Redesigning a Minibinder Against a FadR/GntR Family Transcriptional Regulator

The target was a FadR/GntR family transcriptional regulator from Bacillaceae, and the chain used may represent only one domain of the protein. Its binding site was a largely helical surface, where leucine, isoleucine, methionine and phenylalanine side chains lay alongside acidic glutamates.

Target sequence: MQIKENITKVNKQKLVDQVLTQLQGIIQSEKYKVGDKLPAESELMKLFNVGRSTIRESIRILVYSGLLEVRQGDGTYIRSTEHLLSEDPLQKKLQHVEGQELNELIQILDIELSGLAAQRRTENDLHKIKQQLDLRNQYLKEKKYDEYLKADIHFHVEICKAAHNSALTEMYDFVCKLLHQMFDTVLLDTKDYYKENTQVHQNLYMAIANQSVEDAKRWAKANVKLRNNLSF

Starting binder sequence: SASRAEIILRRIRMVFRLHRLLKRYLRKAKRRLKRIPGGGGEERREIAHEIKVLKRLKKAVKRLMRRLIKRYRAEEKKEEAQ

Predicted complex (target, then binder):
């Protein structure tokens, strides 16, 4: 029933708005300065008595508005307490919705390009994908997170090339450029995230290697879902 | 040192170019589908799937464009009040 769906969405948004108001007040209080670290998500969940998804959406909005930044492998930090970021709530909400629409574009493209890669990859394509996966795994093991992020980007670029579809590839390029302009790259820092993320990427590679279109789409979707739950 | 409105406008222009690209590829795919004889099962299914994907992308791009235009107008109104 459409009414039930709409009521649920309003209830979630109301909780996010309440958390945003209180968290902004805390960040802009004299208790915190630029560079200070926020409490962990688990502590924020306890403090606000709300679920993880509510805390994450609230943090995403504050990161998008420039008040917070997430430092990979570390935590969430105050980037600005300035009233410059006292943009009206409508601007903050519109920016968040734009992020959701952009994520949908990326999701459609990642899933379809991965499926096509499984269908169309050459042995040379597979070799290049494997090289980036191996570098990604090695850099994570060495805790070289900047190199890890580069290898992750290149892994997905090689998958895109292996799809051999100029239309979708051209669109992917536009969407990636738009993402870069709208968002800083933010990766989350939990040990559980890296373990699960590593397995998902291995499974995606194996699906492409085995030329299983449906498995490649499944693991690409799992990767996007994991990113949406943990980062922008 | 571009203003906020200018940044949003650049994004609108990029999304508009993406929308035009989608329309062009969608038209091409539809023409390819019409050229295939009625017995070309697998090729017809592949092109039909491509059309479905392009339609989903077009819908998502239109929503993004509307959101960016709304934010641009809000930012432009704010700058006029100053």
């Amino acid at each position: 029933m459409q009414i039930k769906e709409n009521i649920t969405k309003v209830n979630k948004q109301k909780l996010v708005d309440q958390v945003l108001t209180q968290l902004q007040g805390i960040i802009q209080s004299e208790k915190y300065k630029v560079g200070d670290k926020l409490p962990a998500e688990s502590e924020l969940m306890k403090l606000f008595n709300v679920g993880r998804s509510t805390i994450r959406e609230s943090i995403r909005i504050l990161v998008y508005s420039g008040l917070l930044e997430v430092r990979q492998g570390d935590g969430t930090y105050i980037r600005s307490t300035e009233h410059l970021l006292s943009e009206d709530p409508l601007q903050k909400k519109l920016q968040h919705v734009e992020g959701q629409e952009l994520n949908e574009l990326i999701q459609i493209l990642d899933i379809e390009l991965s499926g096509l890669a499984a269908q169309r990859r050459t042995e040379n394509d597979l070799h290049k994908i494997k090289q980036q996966l191996d570098l990604r795994n090695q850099y994570l093991k060495e805790k070289k997170y900047d190199e890890y992020l580069k290898a992750d980007i290149h892994f997905h670029v090689e998958i895109c090339k292996a799809a051999h579809n100029s239309a979708l590839t051209e669109m992917y390029d536009f969407v990636c450029k738009l993402l870069h302009q709208m968002f800083d790259t933010v990766l989350l820092d939990t040990k559980d995230y890296y373990k699960e993320n590593t397995q998902v990427h291995q499974n995606l590679y194996m699906a492409i290697a085995n030329q299983s279109v449906e498995d490649a789409k499944r693991w690409a979707k799992a990767n996007v879902k994991l990113r949406n739950n943990l980062s922008f | 040192s571009a203003s906020r409105a200018e940044i949003i406008l650049r994004r609108i222009r990029m999304v508009f170019r993406l929308h035009r690209l989608l329309k062009r590829y969608l038209r091409k795919a539809k023409r390819r589908l019409k050229r295939i004889p009625g017995g070309g099962g697998e090729e017809r299914r592949e092109i039909a799937h491509e059309i479905k994907v392009l339609k989903r992308l077009k819908k998502a791009v239109k929503r993004l464009m509307r959101r960016l235009i709304k934010r641009y107008r809000a930012e432009e109104k704010k700058e006029e009040a100053q």

The binder was an 82-residue miniprotein that met the target with two helices. Helix 1 lay mainly along the target's segment from Ala167 to Met182, while helix 2 followed the stretch from Gln91 to Glu112. All structures and effects on binding described here were predicted by computation, and nothing was measured experimentally. In each round, one or two swaps were applied to the best design so far, called the parent, and the variant was compared with it.

Round 1. Following M14F and L57Q, the complex with the target was predicted to be far less stable. In the parent, Met14 on helix 1 had rested against the target's Lys177, Leu178 and Gln181, and Leu57 on helix 2 against its Ile108 and Leu109. The variant could not be placed reliably on the target, so its contacts were unknown. Glutamine may have brought a polar amide onto a hydrophobic patch, and a rigid phenyl ring may have fitted poorly where flexible methionine had been, but the effects could not be separated. The starting design remained the parent.

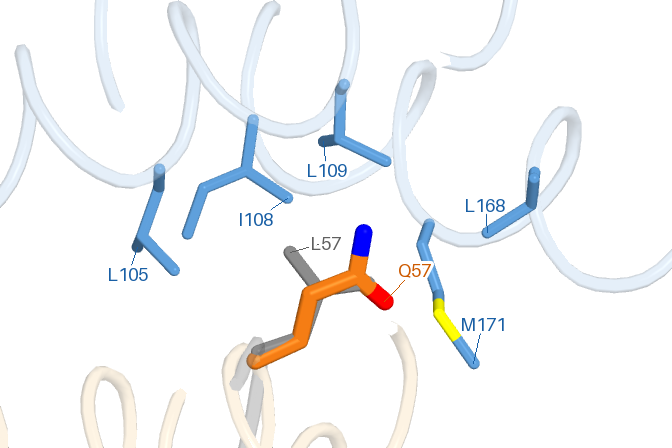
The L57Q swap, with the variant laid onto the earlier design's pose, showing the old side chain in gray, the new one in orange and the target's Leu105, Ile108, Leu109, Leu168 and Met171 in blue. Each close-up shows one of several predicted models, with close polar atoms joined by dashes; the discussion ignores those that don't recur across predictions.

Round 2. The E75L variant looked like a better binder than the parent in the prediction. Position 75, late in helix 2, only grazed the target's Gln91, whether it held glutamate or leucine. Elsewhere, the binder's Glu50 gained a hydrogen bond to the target's Asn165. Removing a negative charge may have suited an acidic site, and leucine is a good helix former, but the local contacts did not explain the improvement. E75L was carried forward.

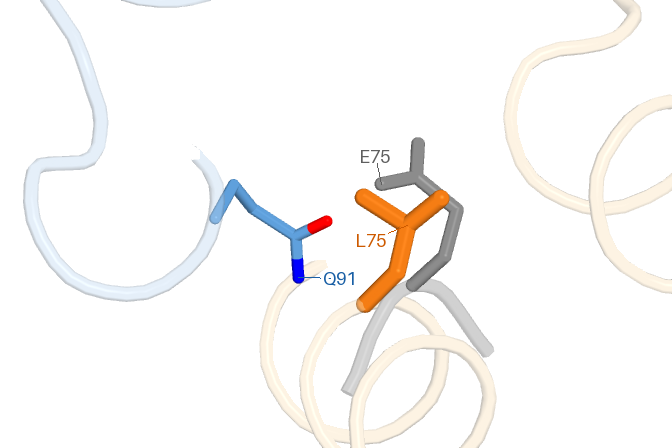
The E75L swap beside the target's Gln91.

Round 3. L21F was a large loss for predicted binding. The binder's Leu21, on helix 1, had sat against the target's Glu170 and Met171, and phenylalanine touched the same residues. However, the binder's Arg17 lost contact with the target's Phe174, and its Glu50 lost the hydrogen bond to the target's Asn165. These losses suggested that the bulkier ring could be accommodated only by disturbing other parts of the interface. The swap was discarded.

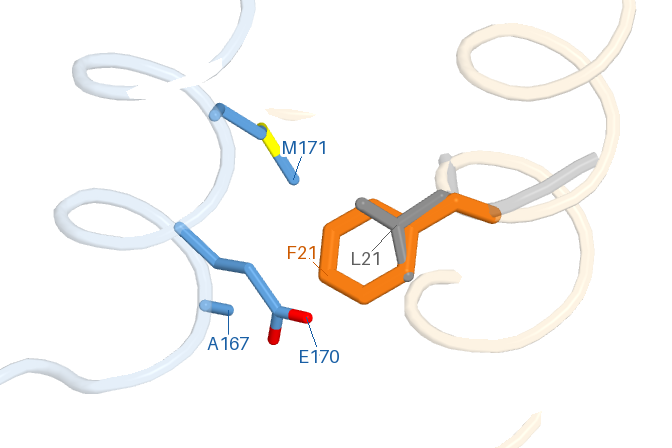
The L21F swap with the target's Ala167, Glu170 and Met171.

Round 4. With L21N, the modelled complex was less stable. Asparagine formed a hydrogen bond to the target's Glu170 but gave up leucine's packing against that residue and Met171. An amide must shed water to bond across an interface, and the new bond probably did not repay the lost nonpolar contact. Together with round 3, this suggested that both hydrophobicity and shape mattered at position 21. The parent kept its leucine.

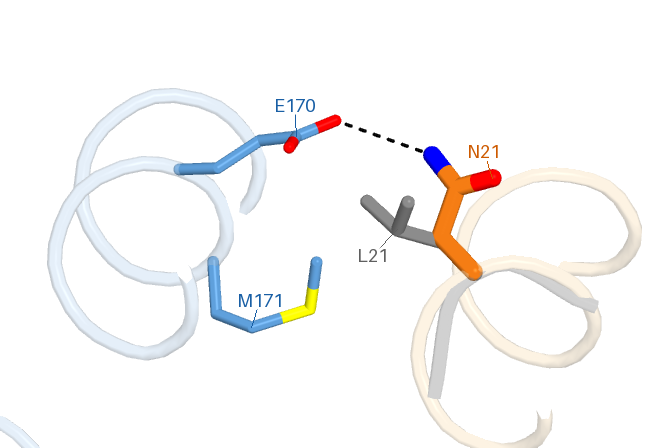
The L21N swap near the target's Glu170 and Met171, with the old binder laid onto the new pose.

Round 5. The R4K variant was predicted to bind neither better nor worse than the parent. Arg4, near the start of the binder's helix 1, had touched the target's Leu84 and formed a salt bridge with its Glu87. The shorter lysine kept the positive charge but made no lasting contact with the target. These peripheral interactions therefore seemed to contribute little, as is common for salt bridges exposed to water. The swap was not adopted.

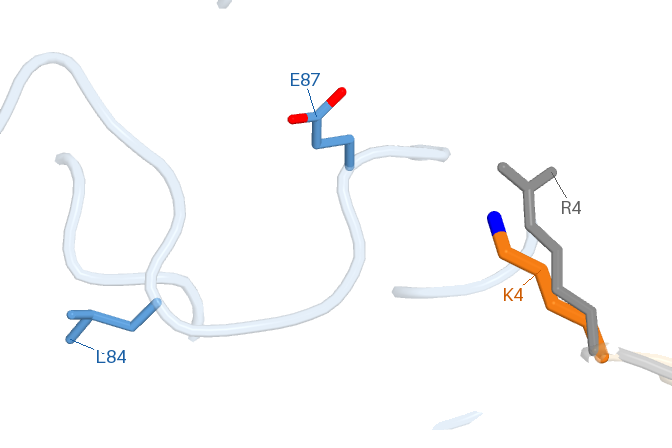
The R4K swap with the target's Leu84 and Glu87.

Round 6. R63H was a loss for computed binding. On helix 2, the binder's Arg63 had lain against the target's Glu101 and formed salt bridges with Glu101 and Glu104. Histidine preserved the packing but not the salt bridges. Because histidine is shorter and mostly uncharged at neutral pH, the likely cause was the loss of a positive charge able to reach this acidic patch. Arg63 was retained.

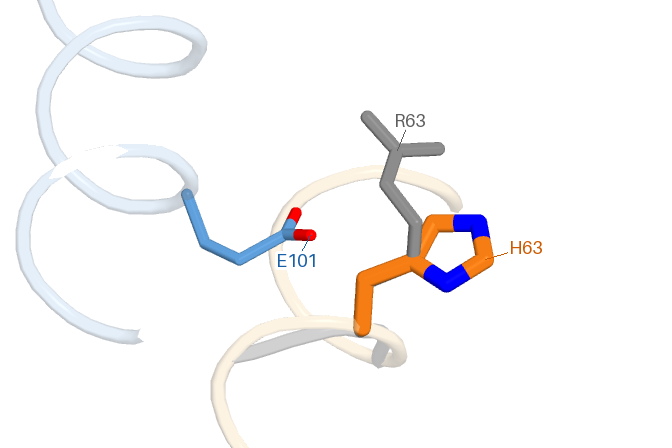
The R63H swap beside the target's Glu101, with the old binder laid onto the new pose.

Round 7. Following A60V and R67H, both on helix 2, the complex was predicted to be more stable. The binder's Ala60 had reached only the target's Leu105, whereas valine also met Glu101 and Glu104. At position 67, histidine kept arginine's contact with the target's Val97 and added Glu101. Valine may have filled space that alanine left empty, since even glutamates offer methylene groups for nonpolar packing. Neither swap was tested alone, so the credit belonged to the pair, and both entered the parent.

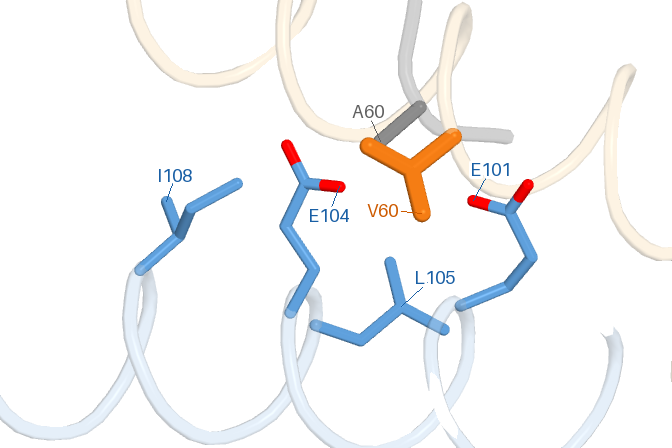
The A60V swap among the target's Glu101, Glu104, Leu105 and Ile108.

Round 8. The variant carrying L21V and R56M looked like a worse binder than the parent when modelled. Valine at position 21 kept the contacts with the target's Glu170 and Met171 and added Phe174. On helix 2, methionine at position 56 lay against the target's Ile108, just as arginine had. The contacts thus did not account for the decline. Valine's shorter, branched shape and weaker helix preference could have contributed, as could the loss of a positive charge facing an acidic helix. Neither swap was kept.

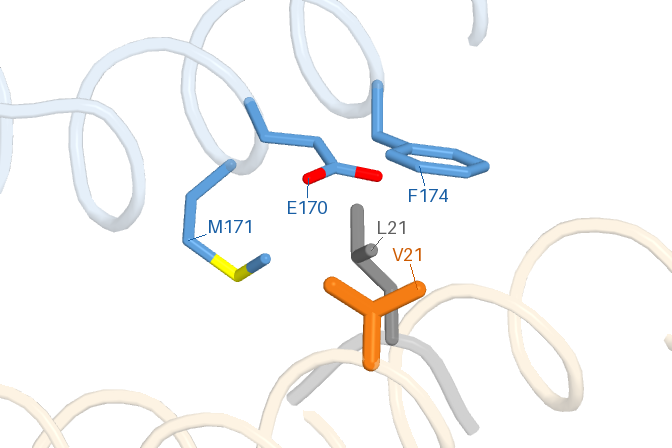
The L21V swap with the target's Glu170, Met171 and Phe174.

Round 9. R11W with A74I was a gain for predicted binding. In the parent, Arg11 on helix 1 had only brushed the target's Tyr64, Leu178 and Gln181, whereas tryptophan settled against Gln181 and Met182. On helix 2, Ala74 had scarcely reached the target's Leu90 and Gln91, whereas isoleucine packed against Leu90. The binder's His49, Leu64 and Leu75 also gained packing against the target's Glu112, Leu102 and Gln91, respectively. Larger hydrophobic side chains appeared to have turned marginal contacts into useful ones, although the share of each swap was unknown. Both were carried forward.

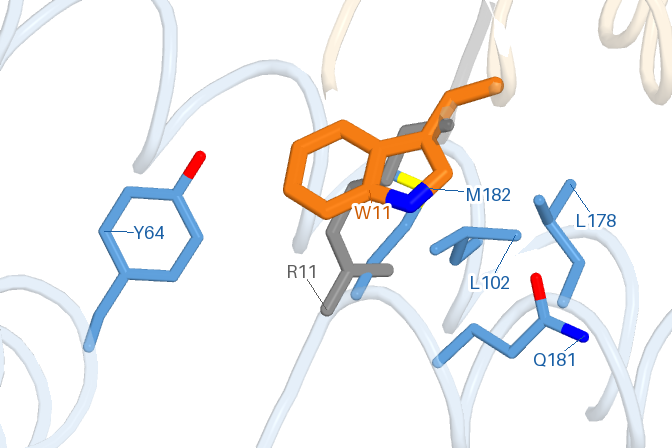
The R11W swap with the target's Tyr64, Leu102, Leu178, Gln181 and Met182.

Round 10. After K77A and E80D, the computed complex was about as stable as before. Both positions lay at the far end of the binder's helix 2, and neither engaged the target consistently before or after the change. This probably explained why removing a charge at one and shortening an acidic side chain at the other made little difference. The parent was unchanged.

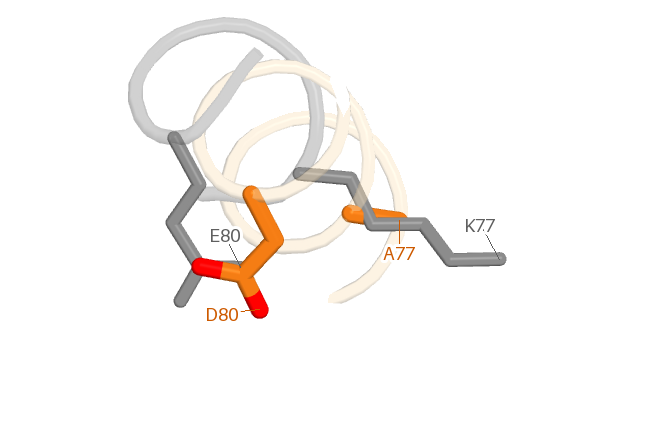
The K77A and E80D swaps, with no target residue close enough to be drawn.

Round 11. The V61T variant looked like neither a better nor a worse binder than the parent in the prediction. Val61, on the binder's helix 2, had packed against the target's Leu105, which threonine touched only lightly. Threonine resembles valine in shape, with a hydroxyl in place of a methyl group. The weaker contact may have been tolerated because the binder's Leu57 and Val60 were also placed to cover that leucine. Valine stayed.

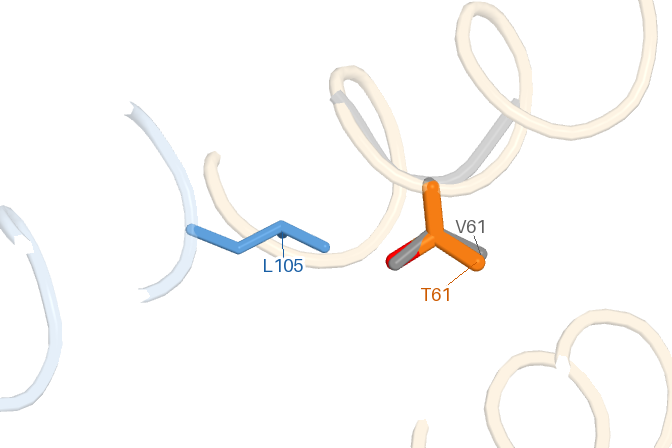
The V61T swap beside the target's Leu105.

Round 12. R10Q with R73K was predicted to be binding-neutral. Neither position 10 on helix 1 nor position 73 on helix 2 held a persistent contact with the target, with either side chain. Elsewhere, packing was lost between the binder's His49 and the target's Glu112, and between the binder's Leu64 and the target's Leu102. Those contacts had appeared in round 9, and their loss without evident cost suggested that they were minor. The swaps were set aside.

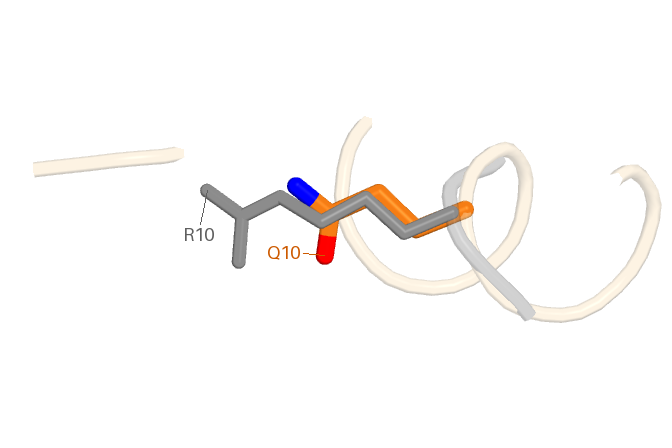
The R10Q swap, with no target residue near enough to be shown.

Round 13. Following R17Q, the predicted stability of the complex was essentially unchanged. Glutamine at this helix 1 position leaned on the target's Phe174 as arginine had, while the binder's His49 again lost its packing against the target's Glu112. The contact with the ring apparently needed no positive charge, and may have relied on the methylene groups that both side chains provide. The parent kept Arg17.

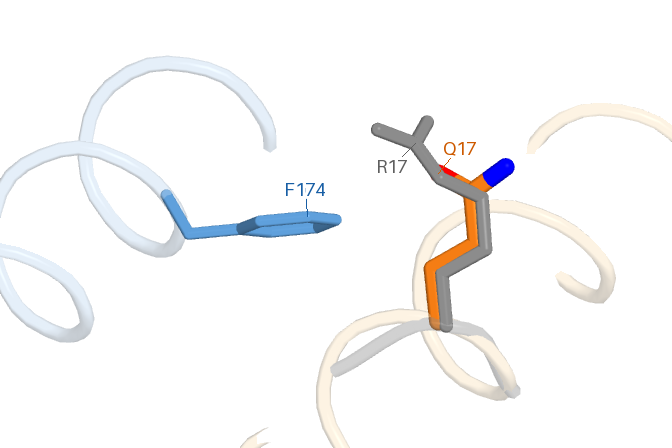
The R17Q swap beside the target's Phe174, with the old binder laid onto the new pose.

Round 14. The variant with L18N and L64N was predicted to be a far worse binder than the parent. Leu18 on the binder's helix 1 had rested on the target's Phe174, and Leu64 on helix 2 against its Glu98, Glu101 and Leu102. No dependable bound arrangement emerged for the variant. Asparagine is polar and a poorer helix former than leucine, so the swaps may have weakened the hydrophobic face, the helices themselves, or both. The damage could not be assigned to either position, and both leucines were retained.

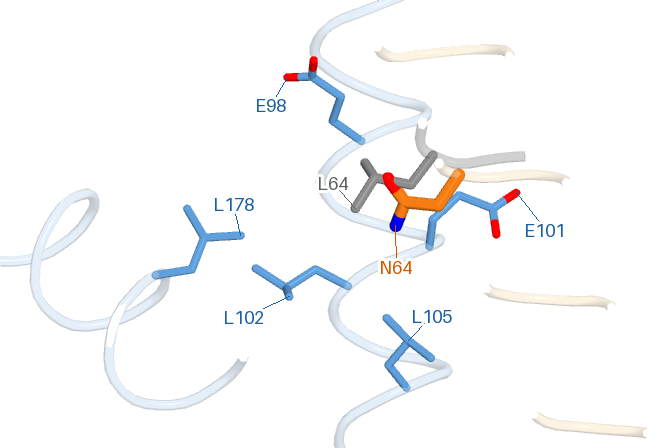
The L64N swap with the target's Glu98, Glu101, Leu102, Leu105 and Leu178.

Round 15. H67L with R73K, both on helix 2, was neutral for computed binding. The binder's His67 had contacted the target's Val97 and Glu101, while leucine contacted Val97 and Glu98. Position 73 still had no sustained contact, and packing between the binder's His49 and the target's Glu112 was lost once more. Position 67 thus seemed able to accept different side chains that covered the target's Val97. Neither swap was adopted.

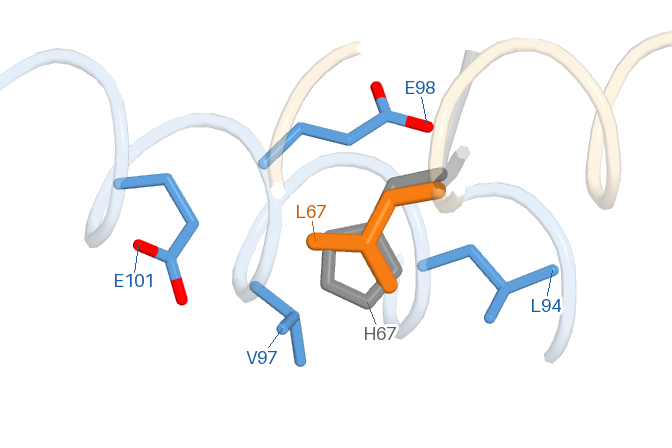
The H67L swap with the target's Leu94, Val97, Glu98 and Glu101.

The best design overall was the one produced in round 9, which carried R11W, A60V, R67H, A74I and E75L. It was predicted to bind far better than the starting design, and its interface was modelled with confidence.

Final binder sequence: SASRAEIILRWIRMVFRLHRLLKRYLRKAKRRLKRIPGGGGEERREIAHEIKVLKRLKKVVKRLMRHLIKRYRILEKKEEAQ

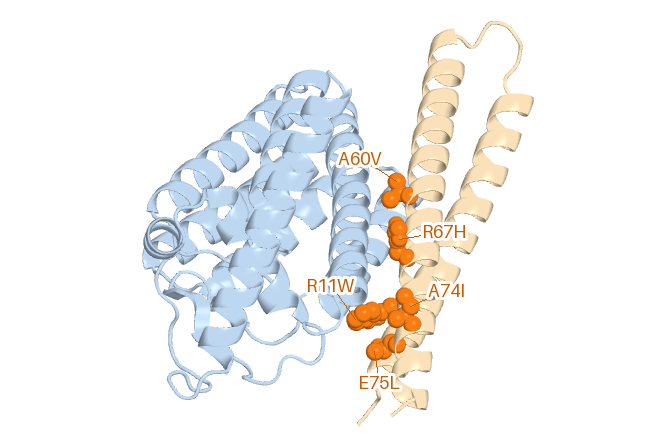
The whole final complex, with the target in pale blue, the binder in pale orange and the side chains that differ from the start as orange spheres.

Taken together, the predictions favored a binder with a hydrophobic face spanning both helices and positive charge within reach of the target's glutamates. On helix 1, Met14 and Val15 covered the target's Leu178, Leu18 met its Phe174, and Leu21, Leu22 and Tyr25 gathered around its Met171. On helix 2, Leu57 covered the target's Leu105, Ile108 and Leu109, and Leu64 lay against its Glu98, Glu101 and Leu102. Leucine fared best of the residues tried at binder position 21. Position 63 favored arginine, probably for its salt bridges to the target's Glu101 and Glu104, and the binder's Arg71 made a similar but untested pairing with the target's Glu98.

The predictions also favored larger nonpolar side chains where contact had been sparse, as with the binder's Trp11, Val60 and Ile74, although each arrived as part of a pair. Leucine was preferred to glutamate at position 75. Binder positions 4, 10, 17, 61, 67, 73, 77 and 80 tolerated the swaps tried. The changes to avoid were an aromatic or small polar residue at position 21, loss of the long cationic side chain at position 63 and, on the evidence of paired swaps, polar amides in place of the leucines at positions 18, 57 and 64.